Substitutions in a minibinder against a DUF4298 protein

The target is a bacterial DUF4298 domain-containing protein.

Target sequence: MKRLERIARYEQILDRAEAVARQAEEALEAYDAVQAELKELEKYYTSREWKADFDADAAGKLPADLKRGVLSEDGIDSVLERFRDLKERLG

Starting minibinder sequence: MEELLRFIEEFVARELGPYTEEEFREFLRRNPEELDFWEEILEWFAEQLREMIRAQGISDDFFQRAMLLRLYVVKFLWIVRKVKKELQ

Modelled complex:
Amino acid sequence: MKRLERIARYEQILDRAEAVARQAEEALEAYDAVQAELKELEKYYTSREWKADFDADAAGKLPADLKRGVLSEDGIDSVLERFRDLKERLG
Amino acid sequence: MEELLRFIEEFVARELGPYTEEEFREFLRRNPEELDFWEEILEWFAEQLREMIRAQGISDDFFQRAMLLRLYVVKFLWIVRKVKKELQ
């Protein structure tokens, strides 16, 4: 009785640990994969193309329903900050 | 607007330029009385630079200078806020 309960408890812990490790590995792969795209995003943010797109939005030339968070300093600023925080946590 | 951009550029180059990010972080840890000043001035710089970036009719050169400077300022502001949080 106690032996079987002990085995079941530690088997449950093992299963949870393995699942968490798999999720973490997938997340780290995605983190690595997005780094090149983040560099492209920052380059766009500092480009004359971004400024032209921002000015077009300010002039009302973009469709009202276009998702355009990239034209807000808050949107790109926020994601760059989040990745600075993540990089620090990952060491 | 050009005069303000040059002022911020020169201030930042003189006062922050000598530091790496880690050196500035360590300076703030050793001098916590400096935290409120740096947060306030860097927030003000970031806001002024934001207004320059949003302005209509600016040259590509002015825009790129203001945007690159703003990214630098925002990074150092992030450092100030991280140290403030660490010391709370």

Every structure and outcome described here is a prediction from a structural model, plausible but not verified by measurement.

The first candidate changes binder Phe63 to Tyr and Leu71 to Glu, and the predicted verdict is greatly reduced binding. Both sit in the binder's fourth helix, Phe63 against target Thr46, Ser47, Trp50 and Lys51, and Leu71 against target Glu42 and Tyr45. The altered binder cannot be placed reliably. Burying a hydroxyl or bringing an acid near Glu42 could each be costly. The starting design is kept.

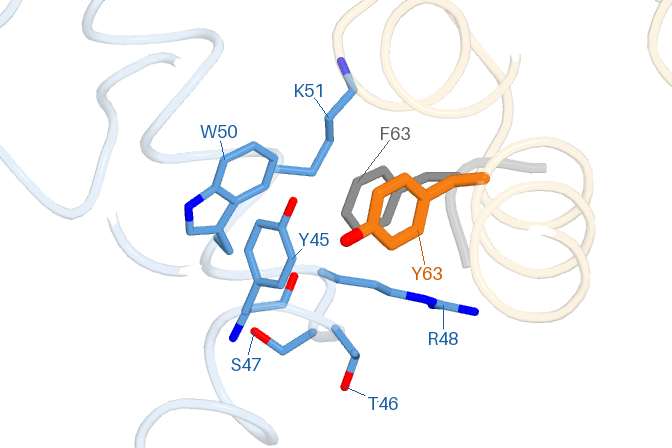
Binder Phe63 to Tyr, with the old side chain gray, the new one orange, and target residues including Thr46, Trp50 and Lys51 blue. Dashes in these pictures mark polar contacts in a single prediction; a bond that most other predictions lack is treated as absent in the text.

If binder Arg54 were changed to Gln and Phe63 to Ser, binding would probably be severely compromised. Arg54, in the third helix, rests on target Phe54. No dependable complex emerges, but serine is presumably too small to fill the space the ring leaves beside target Trp50. Neither substitution is retained.

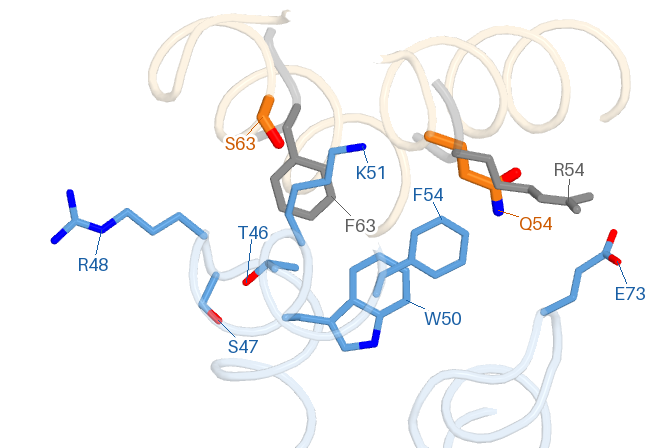
Binder Phe63 to Ser and Arg54 to Gln, with target Trp50, Lys51 and Phe54.

With Ile53 to Leu and Lys82 to Asp installed, the binder is expected to prove far inferior. Ile53, in the third helix, touches target Trp50 and makes a backbone hydrogen bond to target Lys51. Lys82, in the fourth, forms salt bridges with target Asp85 and Glu88. The new arrangement is uncertain, though those acids would likely repel an aspartate. The pair is dropped.

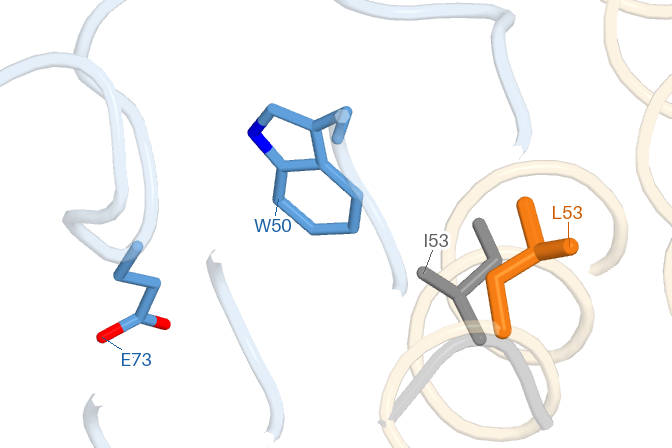
Binder Ile53 to Leu, with target Trp50 and Glu73.

The computed verdict on binder Val74 to Ser and Lys82 to Gln is reduced binding. Position 74, in the fourth helix, only grazes the target with either side chain. Neutral glutamine replaces the salt bridges to target Asp85 and Glu88 with faint contact, which may explain the decline. Binder Arg70 gains a hydrogen bond to target Tyr45, while binder Phe63 and Trp78 lose some packing. The starting design stands.

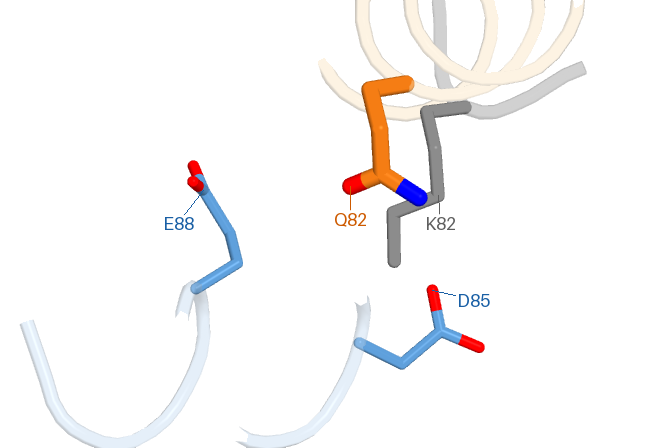
Binder Lys82 to Gln, with target Asp85 and Glu88.

If binder Ile53 and Lys75 each became Leu, binding would probably be compromised. Lys75, in the fourth helix, only brushes target Arg84, and the candidate has no trustworthy placement. Leucine's different branching at 53 may fit target Trp50 less well, although a second substitution accompanies it here as before. Both are set aside.

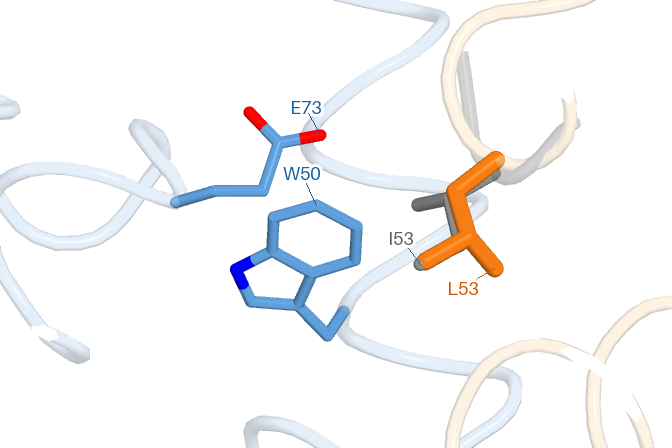
Binder Ile53 to Leu, shown beside target Trp50 and Glu73.

With Arg70 to Leu and Lys82 to Tyr installed, the binder is predicted to be inferior. Arg70, midway along the fourth helix, forms a salt bridge with target Asp77. The new contacts cannot be assigned, but removing two positive charges that face target acids plausibly weakens the attraction. Neither is carried forward.

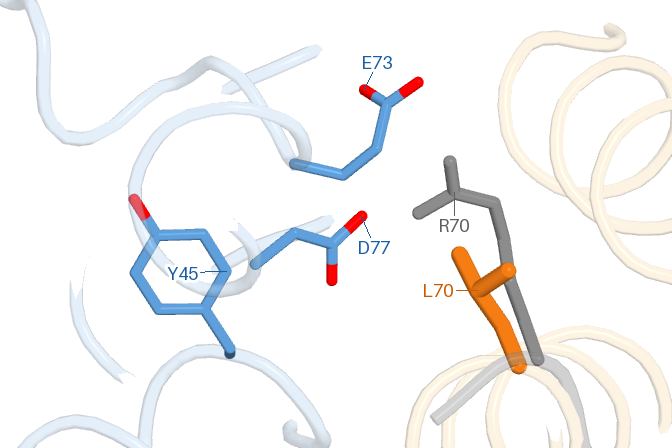
Binder Arg70 to Leu, with target Tyr45, Glu73 and Asp77.

For binder Met67 to His and Trp78 to Arg, the modelled verdict is sharply reduced binding. Met67 nestles against target Tyr45, Thr46 and Trp50. Farther along the fourth helix, Trp78 covers target Glu81, Arg84 and Asp85 and hydrogen bonds to the last. No convincing complex forms, perhaps because arginine, despite a charge suited to the acids, cannot replace the broad ring. The histidine could equally be responsible, and both are discarded.

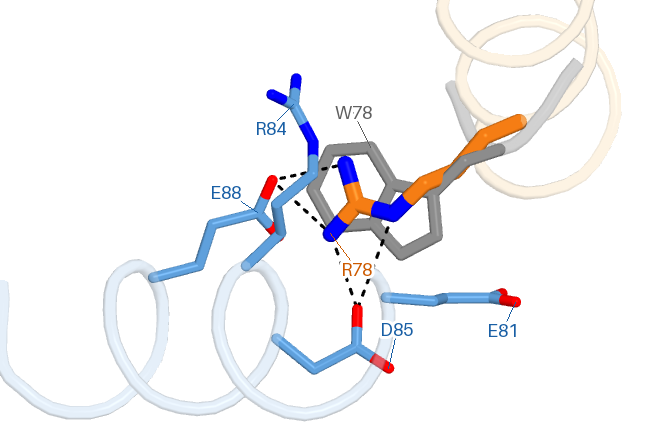
Binder Trp78 to Arg, with target Glu81, Arg84 and Asp85.

If binder Leu68 were changed to Phe and Leu71 to Met, binding would probably be about the same. Methionine preserves the contacts with target Glu42 and Tyr45, as befits a flexible, nonpolar stand-in for leucine. Binder positions 68 and 63 both lose touch with target Thr46, apparently at little net cost. The starting design remains the best design so far.

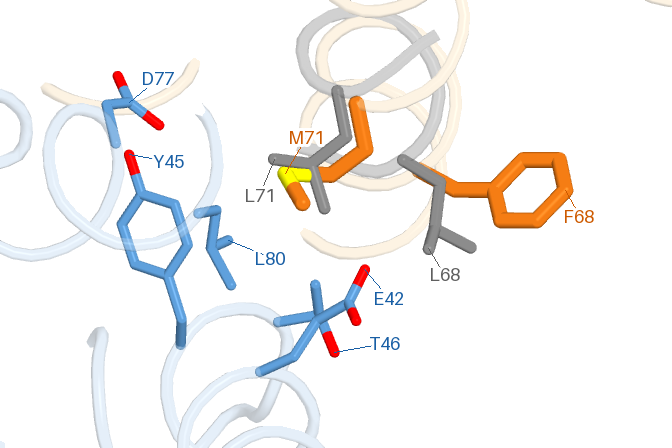
Binder Leu71 to Met and Leu68 to Phe, with target Glu42, Tyr45 and Thr46.

With Arg54 to His and Gln56 to Asp in place, the binder is expected to prove inferior. His54 stays against target Phe54 and adds a hydrogen bond to target Glu73. In the adjoining binder loop, however, position 56 loses its hydrogen bond to target Asp55, and Ala55 its backbone bond to target Lys51. Repulsion between the aspartates may displace the loop. The candidate is not kept.

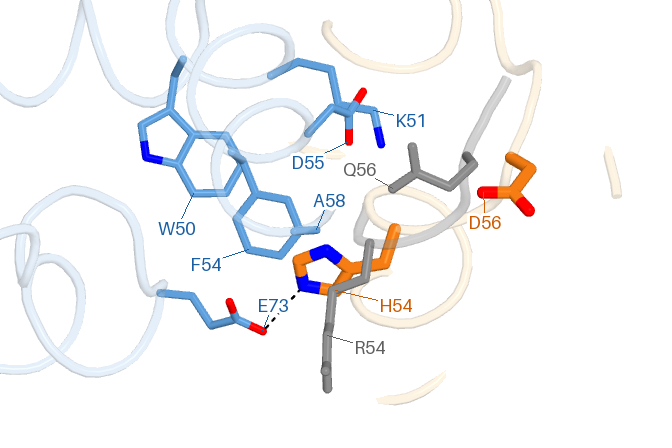
Binder Arg54 to His and Gln56 to Asp, with target Phe54, Asp55 and Glu73.

The predicted verdict on binder Arg54 to Tyr and Trp78 to His is reduced binding. The model settles on no clear arrangement. Histidine would cover less of the target helix around Glu81 and Arg84 than tryptophan does, but that effect cannot be separated from placing tyrosine beside target Phe54. Both are left behind.

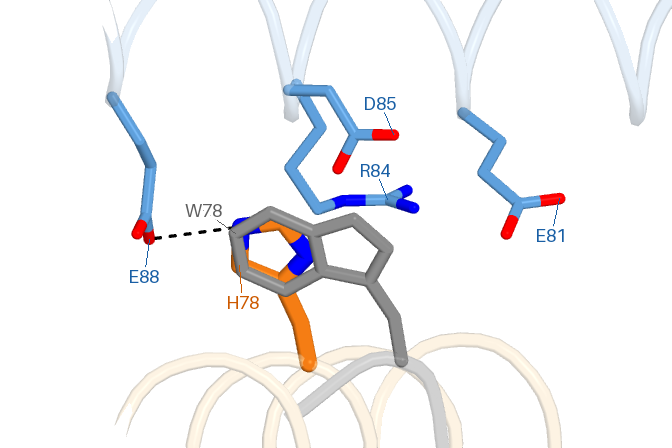
Binder Trp78 to His, with target Glu81, Arg84 and Asp85.

If binder Phe63 were changed to Leu and Leu71 to Phe, binding would be expected to suffer. Leu63 keeps the contact with target Lys51 but no longer reaches Thr46, Ser47 or Trp50. Phe71 stays on target Glu42 and Tyr45 and adds Thr46. Nearby, binder Ile58 leaves target Lys51, and binder Met67 trades target Tyr45 for Lys51. A ring at 71 seemingly cannot make up for the one removed at 63, and the starting design is retained.

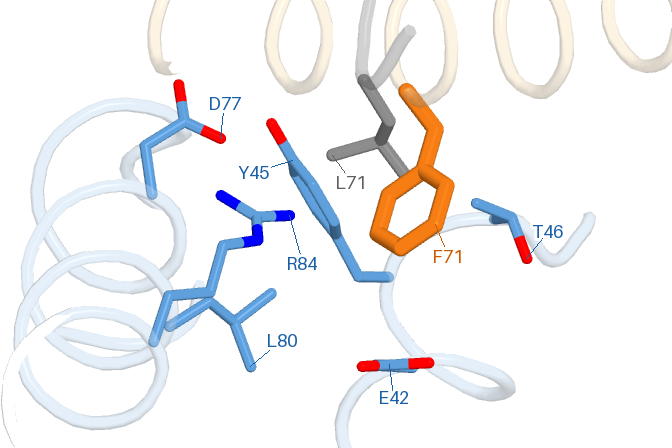
Binder Leu71 to Phe, with target Glu42, Tyr45 and Thr46.

With Gln56 to Leu and Arg70 to Met installed, the binder is predicted to be far inferior. Leucine cannot supply the side-chain hydrogen bond to target Asp55, nor methionine the salt bridge to target Asp77. Leaving these acids without partners is a likely cost, though the candidate's placement is too doubtful to confirm it. Neither is adopted.

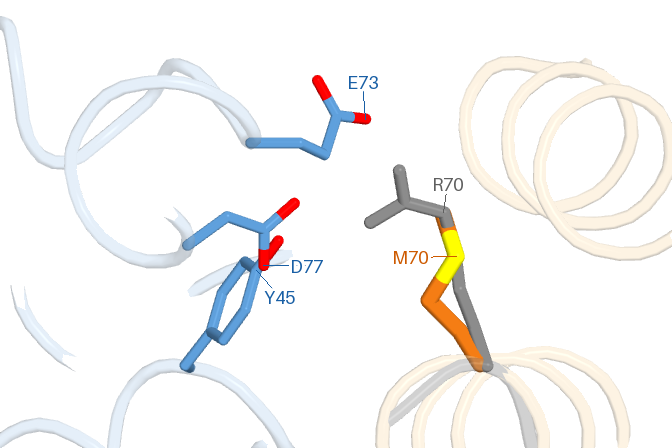
Binder Arg70 to Met, laid onto the earlier design's pose, with target Tyr45, Glu73 and Asp77.

The computed verdict on binder Arg50 to His and Arg70 to Ala is greatly reduced binding. Arg50, in the third helix, pairs with target Glu73, just as Arg70 pairs with target Asp77. Histidine is shorter than arginine and mostly uncharged, and alanine has no polar side chain, so both salt bridges are presumably forfeited. No reliable structure is available to show this, and the pair is dropped.

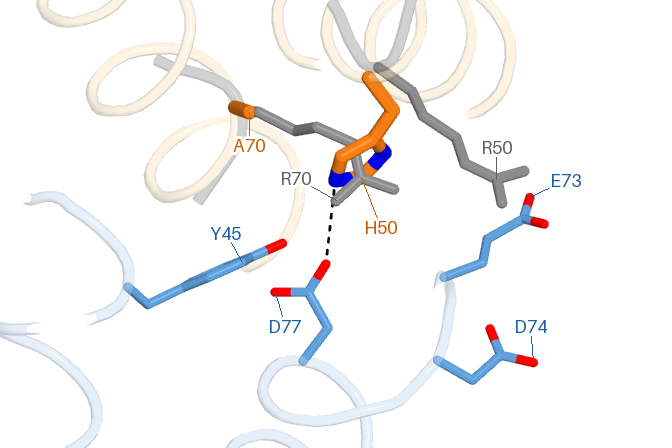
Binder Arg50 to His and Arg70 to Ala, with target Tyr45, Glu73 and Asp77.

Were binder Leu68 changed to Phe and Arg70 to Trp, predicted binding would be badly compromised. The original residues meet target Thr46 and Asp77 respectively, and where their replacements lie is uncertain. Since Phe68 is tolerated alongside Met71, suspicion falls on the tryptophan, which offers Asp77 bulk in place of a countercharge. Both are set aside.

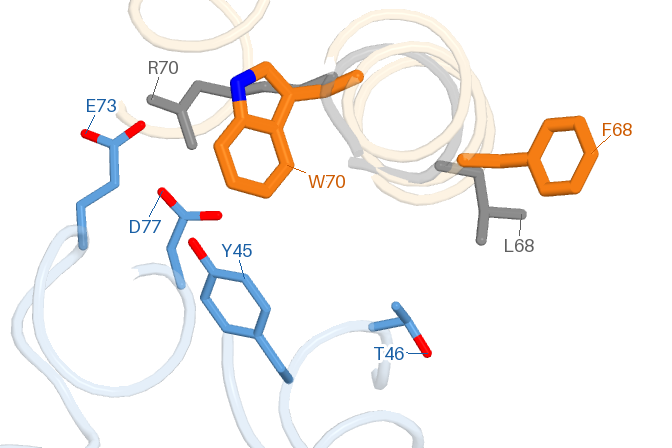
Binder Arg70 to Trp and Leu68 to Phe, with target Tyr45, Thr46 and Asp77.

With Met67 to Gln and Arg70 to His installed, the binder is expected to prove roughly equivalent. Gln67 gives up contact with target Trp50 but stays against Tyr45 and Thr46 and hydrogen bonds to the backbone of Tyr45. His70 replaces the salt bridge to target Asp77 with a hydrogen bond, while binder Arg50 forms a new salt bridge to that acid. Arg70 thus appears replaceable when Asp77 still has polar partners. The starting design remains the best design so far.

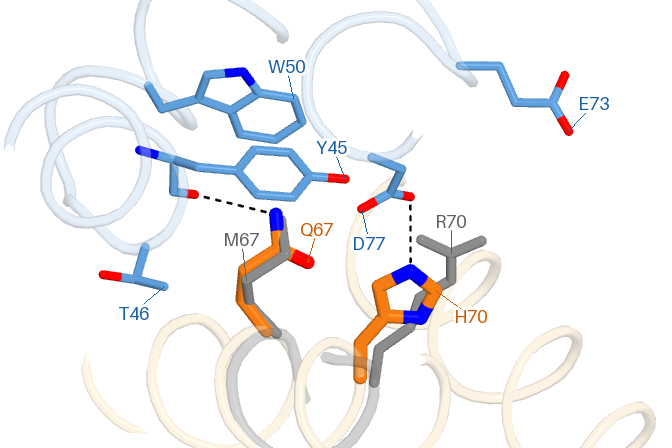
Binder Met67 to Gln and Arg70 to His, with target Tyr45, Thr46, Trp50 and Asp77.

The predicted verdict on binder Val74 to Leu and Lys82 to Phe is improved binding. Position 74 merely shifts its glancing contact from target Arg84 to Asp77. Phe82 exchanges the lysine's salt bridges for packing across target Asp85, Glu88 and Arg89. Charged side chains have nonpolar stems, and a flat ring may cover these in a way that glutamine cannot. Elsewhere, binder Glu21 gains a salt bridge to target Arg84 and binder Arg70 a hydrogen bond to target Tyr45, while binder Trp78 parts from target Asp85. The credit cannot be divided between the substitutions, and both are carried forward in the new best design so far.

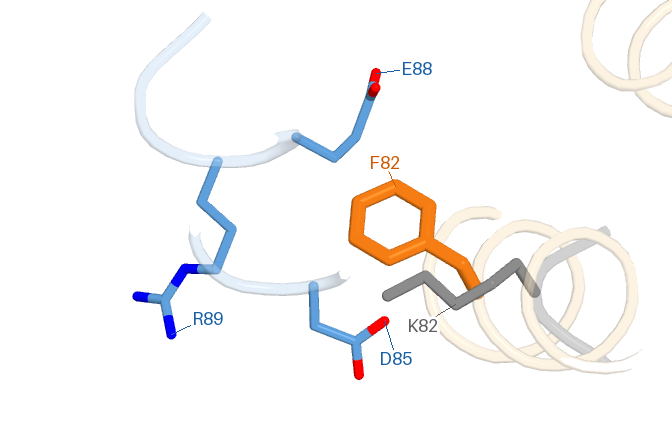
Binder Lys82 to Phe, with target Asp85, Glu88 and Arg89.

If binder Asp60 were now changed to Phe and Met67 to Gln, binding would be expected to improve. Asp60, near the start of the fourth helix, has a salt bridge with target Arg48, whereas Phe60 lies against both Ser47 and Arg48. Gln67 again hydrogen bonds to the backbone of target Tyr45, keeping only Thr46 among the methionine's packing partners. Binder Gln56 regains its bond to target Asp55, and binder Arg81 loses a salt bridge to target Glu81. Broader packing at 60 and the backbone bond at 67 could each contribute. This candidate becomes the best design so far.

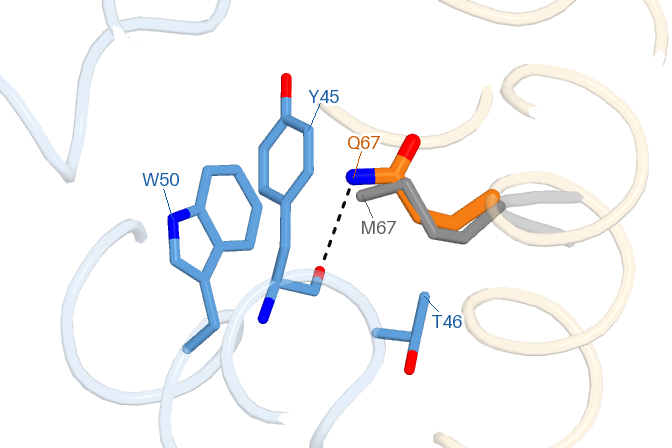
Binder Met67 to Gln, with target Tyr45, Thr46 and Trp50.

With Leu71 to Val and Phe82 to Tyr installed, the binder is predicted to prove inferior. Leu71 rests on target Tyr45, which the shorter valine scarcely reaches. Tyr82 meets target Asp85 and Glu88 much as phenylalanine does in the best design so far. Binder Lys75 gains a salt bridge to target Glu42, but binder Gln64 loses its hydrogen bond to the backbone of target Thr46. Looser packing at 71 is the more visible explanation, though a cost from the added hydroxyl cannot be excluded. Neither substitution is kept.

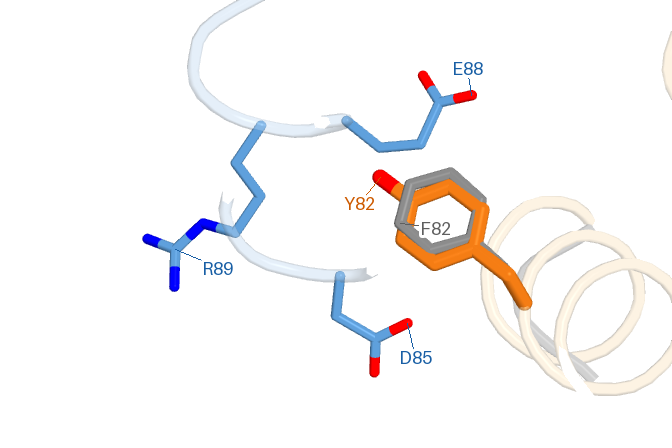
Binder Phe82 to Tyr, with target Asp85, Glu88 and Arg89.

The modelled verdict on binder Arg54 to Thr and Gln64 to Leu is improved binding. Thr54 stays against target Phe54 but gives up the arginine's salt bridge with target Glu73. In the fourth helix, Leu64 replaces a hydrogen bond to the backbone of target Thr46 with packing against that residue, which binder Leu68 no longer touches. Farther away, binder Arg29 gains a salt bridge to target Glu88, and binder Phe82 again reaches target Arg89. A small resettling of the binder may outweigh the lost polar bonds, but the local contacts alone do not explain the gain. Both substitutions are retained.

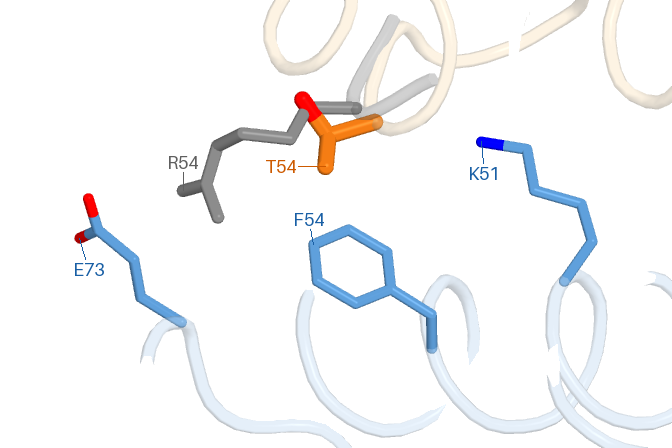
Binder Arg54 to Thr, with target Lys51, Phe54 and Glu73.

That candidate is the best design overall. It carries Arg54 to Thr, Asp60 to Phe, Gln64 to Leu, Met67 to Gln, Val74 to Leu and Lys82 to Phe, and it is predicted to bind far better than the starting design, with a confidently modelled interface.

Final minibinder sequence: MEELLRFIEEFVARELGPYTEEEFREFLRRNPEELDFWEEILEWFAEQLREMITAQGISFDFFLRAQLLRLYVLKFLWIVRFVKKELQ

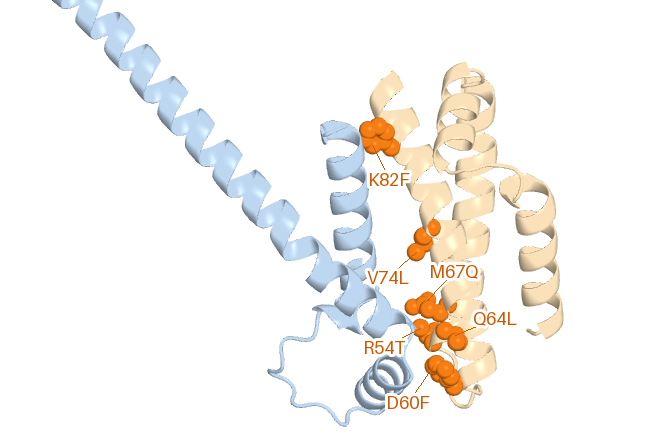
The whole final complex, with the target pale blue, the binder pale orange, and the side chains that differ from the start as orange spheres.

The predictions favor a binder whose fourth helix lays rings and other nonpolar side chains along the target. Phe63 sits against target Thr46, Trp50 and Lys51, and Trp78 against target Asp77, Leu80, Glu81 and Arg84. Every candidate replacing either fares worse, though always with a second substitution. Phenylalanines at binder positions 60 and 82 extend the packing at both ends, even over charged target residues. Around target Tyr45 and Thr46, the favored binder residues are leucine at 64, glutamine at 67 to reach the backbone, and leucine or the similarly sized methionine at 71.

The predictions also favor polar partners for the target's acids, notably binder Arg70 for Asp77 and binder Arg25 and Arg29 for Glu88, while binder Glu21 answers target Arg84. At the end of the binder's third helix, a compact threonine at 54 suffices against target Phe54, and Ile53 and Ala55 hold target Lys51 through backbone hydrogen bonds. The changes to avoid, as far as paired substitutions can show, are acids at binder positions 56, 71 and 82, which face target acids, nonpolar side chains at 70, leucine at 53, and smaller side chains at 63, 71 or 78.